Client: What is the target, and where is the site?

Consultant: It is an acid protease from Flavobacteriaceae. The site spans a short helix, nearby loops and part of a strand. All structures and binding effects here are computed estimates, untested by experiment.

Client: The target sequence is: MSSLRSLLEDADFTRLSLKKTLTLHYKVLAKINGCTCWLIVDTGASTSCINLDEAENLKMQFSESEIKATGAGASDLQTQISEGNALKLGAWKRTNMSFIVMDLSHVNAGLAQAGEDPIIGILGADVLKQARAVIDYGRNCMYFKM

The starting antibody Fv, numbered sequentially along each chain, is: VH: QVQLQESGPGLVKPSETLSLTCTVSGFSHTNNIIHWVRQAPGKGLEWLGVIYRDGTSRYNTPFTSRLTISVDTSKNQFSLKLSSVTAADTAVYYCARSVNFALLHWGQGTLVTVSS VL: EIVLTQSPDFQSVTPKEKVTITCRASQSVRFLLHWYQQKPDQSPKLLIKHASKLVSGIPSRFSGSGSGTDFTLTINSLEAEDAATYYCQQSNSLPWTFGQGTKLEIK

Modelled complex:
Amino acid sequence: MSSLRSLLEDADFTRLSLKKTLTLHYKVLAKINGCTCWLIVDTGASTSCINLDEAENLKMQFSESEIKATGAGASDLQTQISEGNALKLGAWKRTNMSFIVMDLSHVNAGLAQAGEDPIIGILGADVLKQARAVIDYGRNCMYFKM
Amino acid sequence: QVQLQESGPGLVKPSETLSLTCTVSGFSHTNNIIHWVRQAPGKGLEWLGVIYRDGTSRYNTPFTSRLTISVDTSKNQFSLKLSSVTAADTAVYYCARSVNFALLHWGQGTLVTVSS
Amino acid sequence: EIVLTQSPDFQSVTPKEKVTITCRASQSVRFLLHWYQQKPDQSPKLLIKHASKLVSGIPSRFSGSGSGTDFTLTINSLEAEDAATYYCQQSNSLPWTFGQGTKLEIK
Repeated sequence: MSSLRSLLEDADFTRLSLKKTLTLHYKVLAKINGCTCWLIVDTGASTSCINLDEAENLKMQFSESEIKATGAGASDLQTQISEGNALKLGAWKRTNMSFIVMDLSHVNAGLAQAGEDPIIGILGADVLKQARAVIDYGRNCMYFKM
Repeated sequence: QVQLQESGPGLVKPSETLSLTCTVSGFSHTNNIIHWVRQAPGKGLEWLGVIYRDGTSRYNTPFTSRLTISVDTSKNQFSLKLSSVTAADTAVYYCARSVNFALLHWGQGTLVTVSS
Repeated sequence: EIVLTQSPDFQSVTPKEKVTITCRASQSVRFLLHWYQQKPDQSPKLLIKHASKLVSGIPSRFSGSGSGTDFTLTINSLEAEDAATYYCQQSNSLPWTFGQGTKLEIK
């Protein structure tokens, strides 16, 4: 008898455990630049991001080779990009990963008043697509293609 | 409240190794990112390097061959060693703790004089 | 390495005047630019973080502005106790760097 797990593991996917948050989201254990952290899995987020308050703890640096957002009247001054990061989820690992780094201090102040944990980071569609992710909500896990 | 205190000998002979410790007290010993900064008499501030929570270090380029920054977790102490010193290394040495990319907590500083 | 250039190097001022100190970065440091005050024989003290955020316990006469490469520290209505050397510092990239300092003296 074939299980989803055996099918995917036979196809060179690795299984990652997920944990449910108080806000009914799922988080996954990761290492960024060798530092352990929990990331919220969000298929609705187009890019992966890190709260600025956590970026220093994760040894993130901002690129010296800057793409300035000085184009025709649009500027995202609250968005910074960190490049060249190592990302590891279980056995799945990649280098040269980029994260959007945002100052979420005002959001986290509001969440603290509501009794919720601060936002640390989001694993978005950019990584999920790269890994050909399969999310099994019923088993609280997901699979990444090695 | 976080407090930092530098200690070590105030006089070091040329060509020898300058060795300092920084003792951190307060909230959490394991949540400290510690930087070393020096200031030659009458001069500005010079960043030397950093040690992260996991014990990895990064150094300012001129110091990569001479500088070692480390932590002794059993003593909750951070160390700086600068080898092959000259008179140009005479300075007040500070340790400082960063919070969200800013140097929020500073020690009092300790003067190290390099002289025969 | 990102070079920070402060202006002026020195200023002699009278109490109650408005003081402006500038810091220019050789490349963008975004908003990761901080201001420190150092009085004689004392450690530096953080005044302004992230370009414009006043640190808890610092008097409201201090303010900061700017982003990218051009930053300003302003002291509205100078007090005698503000006589000190002021440094900008960037934490956008390693190595972290300081400006050369601006010394304020009371006339």

Heavy-chain Asp54 forms a salt bridge with target Lys59. Is binding predicted to improve with Asp54Leu?

Consultant: No, it is far worse than for the start, which remains our reference. No reliable pose emerges, probably because leucine cannot pair with the lysine's charge.

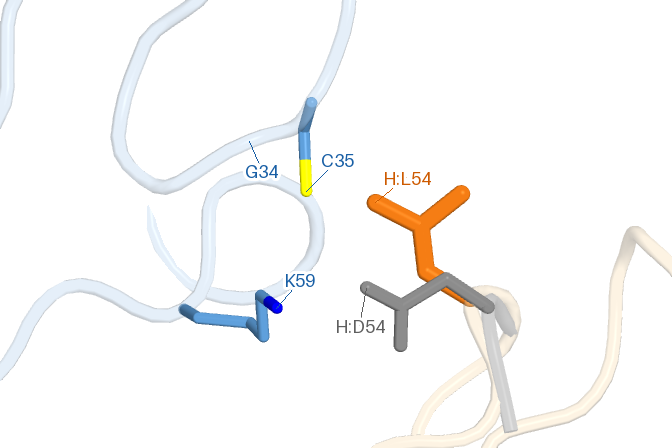
Heavy-chain Asp54Leu overlaid on the earlier pose, with the old side chain gray, the new one orange, and target Gly34, Cys35 and Lys59 blue. Each close-up shows one of several predicted models, with close polar atoms joined by dashes; the discussion ignores those that don't recur across predictions.

Client: Rate light-chain Phe31Ser with Lys53Arg. Phe31 rests against target Leu52 and Gln80, while Lys53 has no steady partner.

Consultant: Most likely neutral for predicted binding, so neither is kept. Ser31 grazes target Gln80 and Arg53 grazes target Gln78. The ring seems dispensable, at least in this pairing.

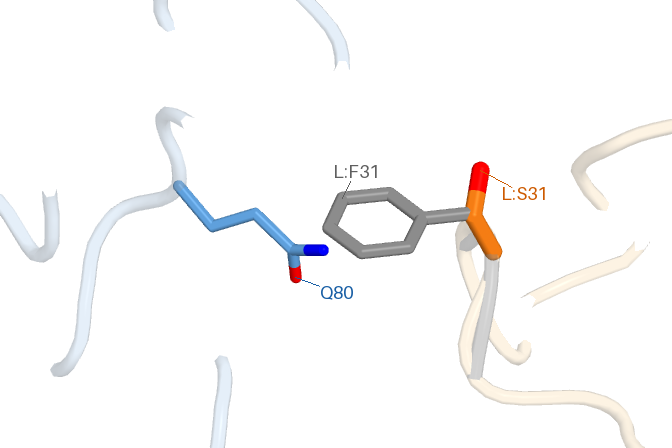
Light-chain Phe31Ser near target Gln80, with the old binder overlaid on the new pose.

Client: Heavy-chain Tyr52 lies against target Lys59. Does Tyr52Leu, with light-chain Phe31Val beside target Leu52 and Gln80, make the modelled binder less sticky?

Consultant: Yes, far less, and this mutant has no convincing pose. Losing the ring against the lysine may be responsible, but the two changes cannot be separated.

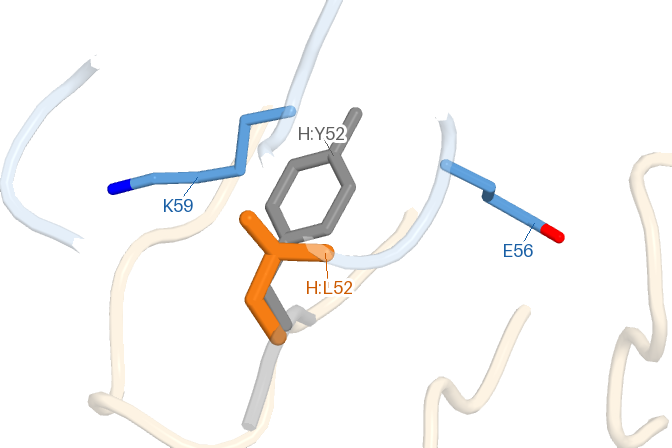
Heavy-chain Tyr52Leu overlaid on the earlier pose, near target Glu56 and Lys59.

Client: Does light-chain Phe31Leu alone, at that same Leu52 and Gln80 patch, improve predicted binding?

Consultant: No, it is about the same, and the reference stands. Leu31 settles against target Gln78 instead, suggesting an adaptable patch.

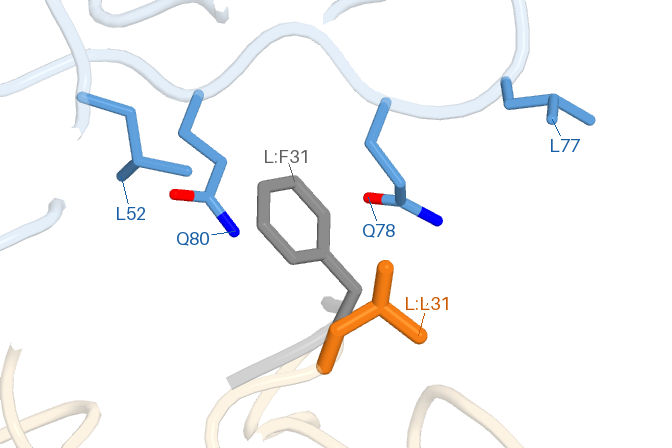
Light-chain Phe31Leu with target Leu52, Leu77, Gln78 and Gln80.

Client: Rate heavy-chain Ser98Ile plus light-chain Ser93Gly. Ser98 hydrogen-bonds to target Glu56, and Ser93 brushes target Phe62.

Consultant: Very harmful, the prediction says, with no dependable pose. Isoleucine cannot donate that hydrogen bond, a plausible cause, though the glycine may contribute.

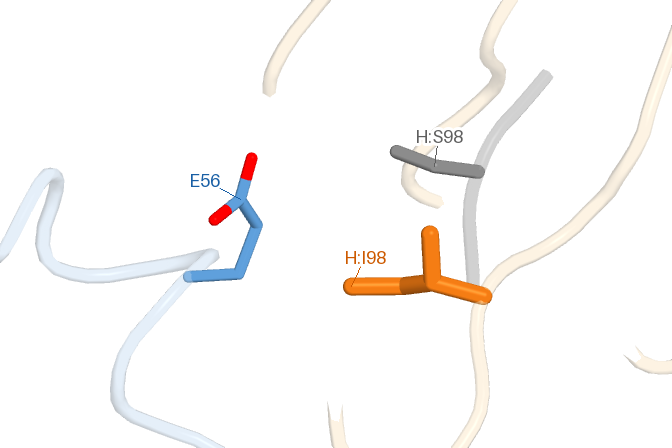
Heavy-chain Ser98Ile with target Glu56.

Client: With only heavy-chain Ser98Gly at that Glu56 contact, is the binder expected to be less sticky?

Consultant: Yes, much less, and its placement becomes uncertain. Glycine adds no bulk, which points to the missing hydroxyl, or perhaps a looser loop.

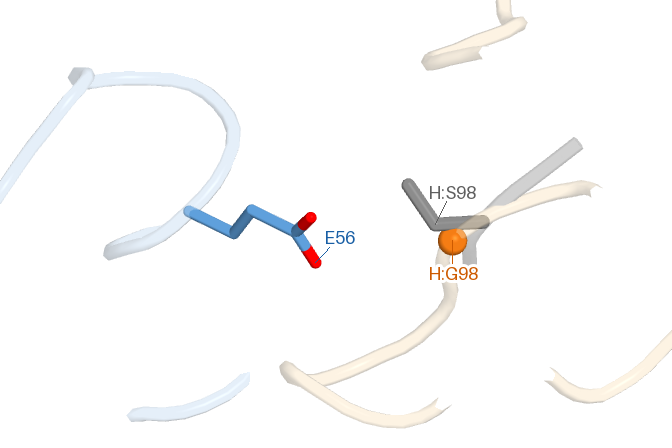
Heavy-chain Ser98Gly with target Glu56.

Client: Heavy-chain Asn100 touches target Asp53, and its backbone hydrogen-bonds to target Glu56. Does Asn100Ser bind better in the model?

Consultant: Yes, better, and it becomes the reference. Ser100 keeps the backbone bond and adds a hydrogen bond to Asp53, whose carboxylate seems well placed for a short hydroxyl. Elsewhere, light-chain Gln27 gains a hydrogen bond to target Glu64, and light-chain Phe31 meets target Thr79.

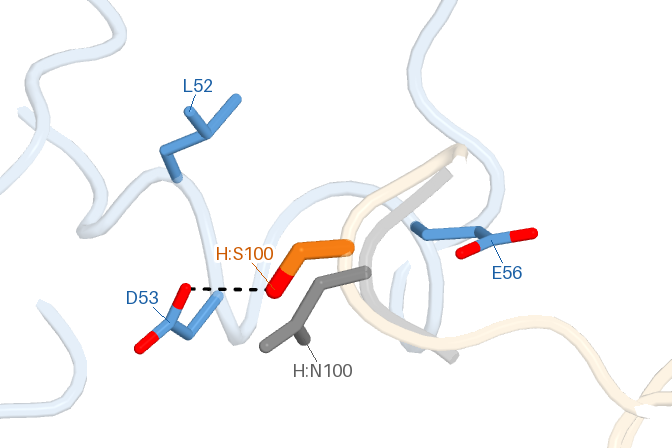
Heavy-chain Asn100Ser with target Leu52, Asp53 and Glu56.

Client: Rate heavy-chain Ser100Trp, replacing the serine bonded to target Asp53 and Glu56.

Consultant: Most likely very harmful to binding, with no credible pose predicted. Tryptophan removes the hydroxyl and is probably too large to fit against the helix.

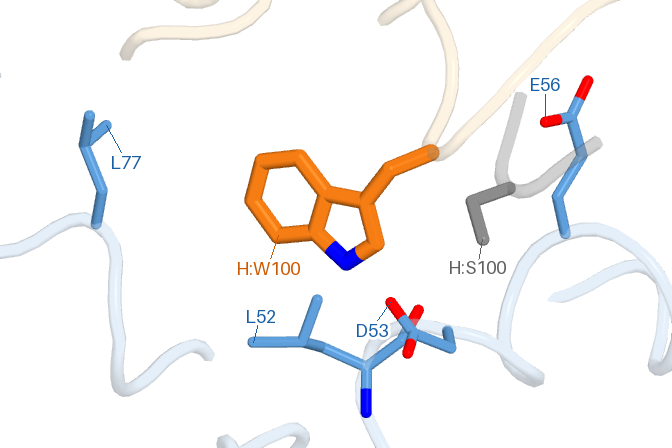
Heavy-chain Ser100Trp with target Leu52, Asp53, Glu56 and Leu77.

Client: Heavy-chain Ile33 leans on target Glu56. Does Ile33Asn lower the predicted stickiness?

Consultant: Yes, it does, so isoleucine stays. Asn33 hydrogen-bonds to target Asn57, but the light-chain contacts with target Glu64 and Thr79 disappear. The new bond apparently cannot replace nonpolar packing against the glutamate.

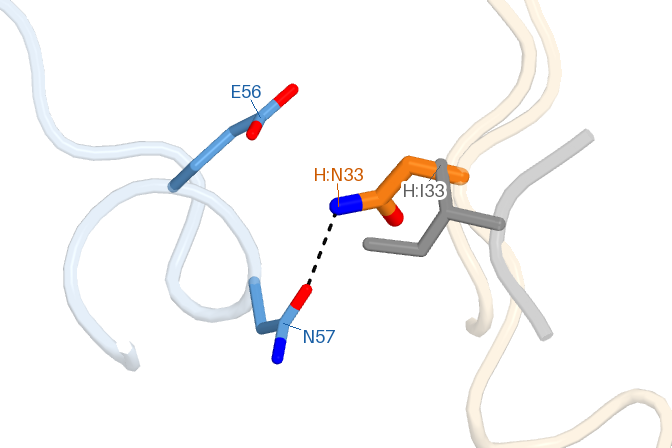
Heavy-chain Ile33Asn with target Glu56 and Asn57.

Client: Light-chain Phe31 now touches target Leu52, Gln78, Thr79 and Gln80. Is Phe31Tyr expected to bind better?

Consultant: No, about the same, and phenylalanine stays. Tyr31 rests only on Gln78, again suggesting that the exact contacts here matter little.

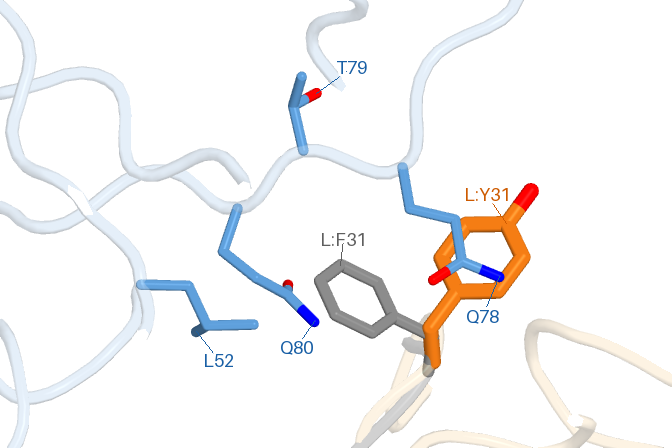
Light-chain Phe31Tyr with target Leu52, Gln78, Thr79 and Gln80.

Client: Rate heavy-chain His29Asp with Asn32Ile. Neither original residue touches the target consistently.

Consultant: Beneficial, by prediction, and both enter the reference. The new residues have no steady contact either, but heavy-chain Asn31 now meets target Asn57, while light-chain Gln27 loses its bond to target Glu64. The contacts do not really explain the gain. The loop may settle differently, and neither change can take sole credit.

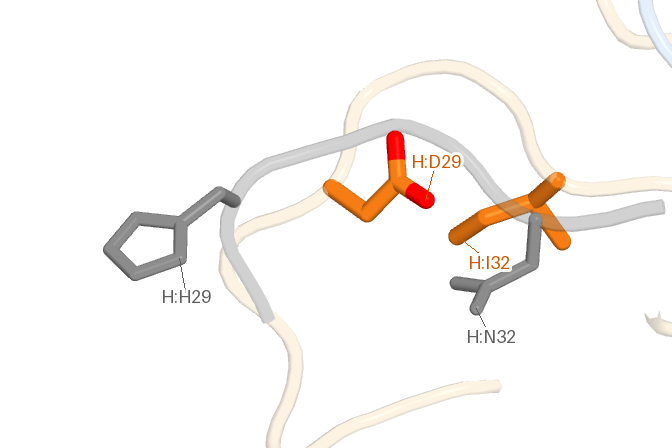
Heavy-chain His29Asp and Asn32Ile, with no target residue close enough to draw.

Client: Light-chain Arg30 forms a salt bridge with target Glu66, hydrogen-bonds to the target backbone at Ser63 and Ser65, and both touches and hydrogen-bonds to target Gln80. Is Arg30Lys predicted to be less sticky?

Consultant: No, about equally sticky, so the reference holds. Lysine retains the Ser63 and Gln80 contacts. Those with Ser65 and Glu66 are lost, apparently at little cost.

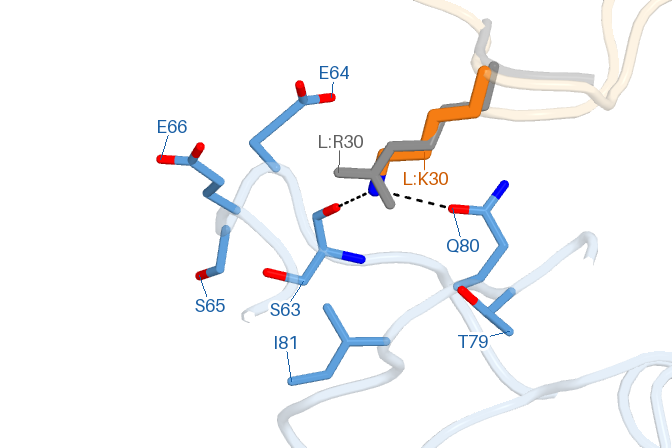
Light-chain Arg30Lys with target Ser63, Ser65, Glu66 and Gln80.

Client: Back at heavy-chain Ser98 and its hydrogen bond to target Glu56, does Ser98Asn improve computed binding?

Consultant: No, it is far worse, without a trustworthy pose. Asparagine can donate hydrogen bonds too, so its failure alongside glycine and the isoleucine mutant suggests that serine's particular size and geometry matter.

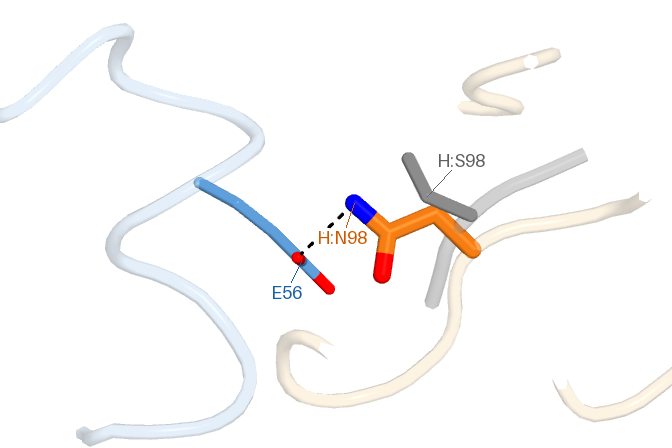
Heavy-chain Ser98Asn with target Glu56.

Client: Rate light-chain Arg30Ser, at the arginine that reaches target Ser63, Ser65, Glu66 and Gln80.

Consultant: Most likely beneficial in the model, and this mutant becomes the reference. Ser30 simply sits against Gln80, while light-chain His50 gains a backbone hydrogen bond with target Gln78. A smaller residue may let neighbouring loops settle better, though the contacts alone do not establish that.

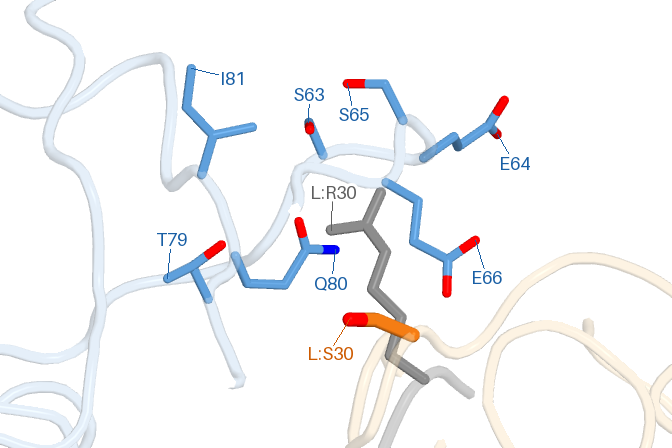
Light-chain Arg30Ser with target Ser63, Ser65, Glu66 and Gln80.

Client: Heavy-chain Tyr52 contacts target Lys59, and light-chain Asn92 hydrogen-bonds to target Gln80. Do Tyr52Lys and Asn92Arg together make the modelled binder less sticky?

Consultant: Yes, far less, and it docks differently. Lys52 touches target Leu77. Arg92 forms salt bridges with target Asp53 and Asp103, plus a backbone hydrogen bond with target Gln78. Repulsion from Lys59 or attraction to those acids could drive the shift, so neither change can be singled out.

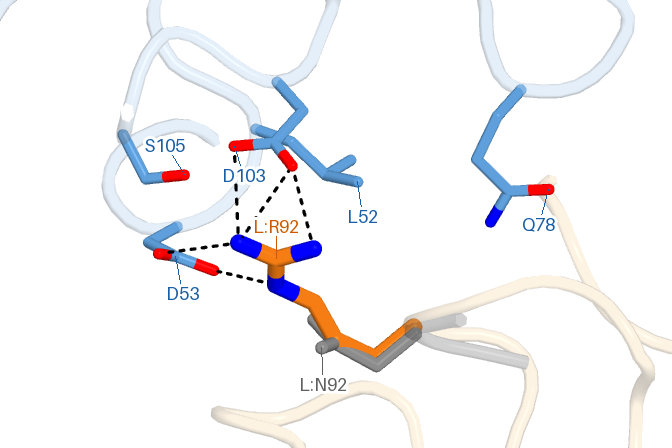
Light-chain Asn92Arg near target Asp53, Gln78 and Asp103, with the old binder overlaid on the new pose.

Client: Does light-chain Asn92Leu alone, replacing that hydrogen-bond partner of target Gln80, improve predicted binding?

Consultant: No, it is about the same, and asparagine stays. Leu92 nestles against target Phe62 and Gln80, while light-chain Ser30 picks up a hydrogen bond to Gln80, plausibly an even trade.

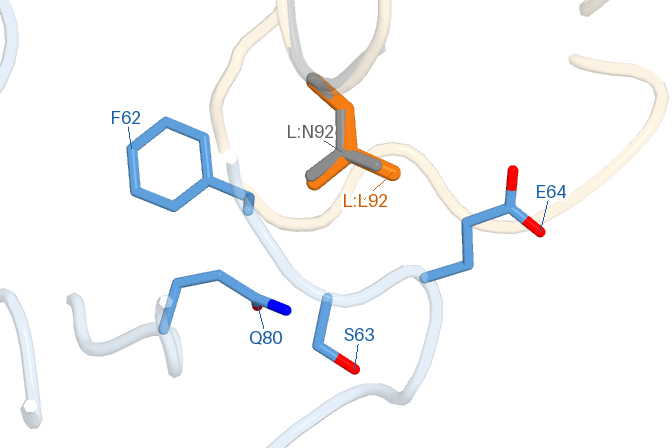
Light-chain Asn92Leu with target Phe62, Ser63, Glu64 and Gln80.

Client: Which design ranks best overall?

Consultant: The one carrying heavy-chain His29Asp, Asn32Ile and Asn100Ser with light-chain Arg30Ser. It is predicted to bind far better than the start, with a confidently modelled interface.

Its sequence is: VH: QVQLQESGPGLVKPSETLSLTCTVSGFSDTNIIIHWVRQAPGKGLEWLGVIYRDGTSRYNTPFTSRLTISVDTSKNQFSLKLSSVTAADTAVYYCARSVSFALLHWGQGTLVTVSS VL: EIVLTQSPDFQSVTPKEKVTITCRASQSVSFLLHWYQQKPDQSPKLLIKHASKLVSGIPSRFSGSGSGTDFTLTINSLEAEDAATYYCQQSNSLPWTFGQGTKLEIK

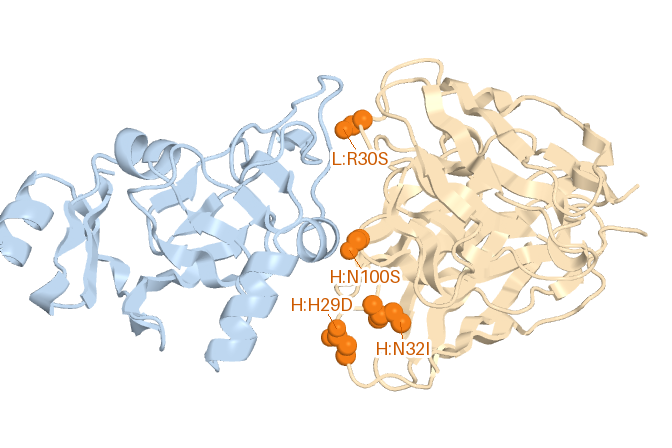
The final complex, with the target pale blue, the binder pale orange, and side chains differing from the start as orange spheres.

Client: What does this target want from a binder?

Consultant: The predictions favor a precise heavy-chain fit around target Asp53, Glu56 and Lys59. Serines at heavy-chain 98 and 100 offer small hydroxyls to the two acids, and heavy-chain Ile33 supplies nonpolar packing against Glu56. Heavy-chain Phe101 covers target Leu52, Ala55, Glu56 and Phe62, though no mutant tests it. Target Lys59 favors the negative charge of heavy-chain Asp54 and probably the ring of heavy-chain Tyr52, which is only varied in paired changes. Heavy-chain Asp29 and Ile32 are favored as a pair, seemingly indirectly.

The light-chain side is more forgiving. Position 31 accepts several side chains, 92 accepts asparagine or leucine, and 30 does better with serine than with a long, positive residue. The predictions argue against replacing heavy-chain Ser98, putting bulk at heavy-chain 100, removing the charge at heavy-chain 54, or assuming that extra hydrogen bonds and salt bridges mean tighter binding.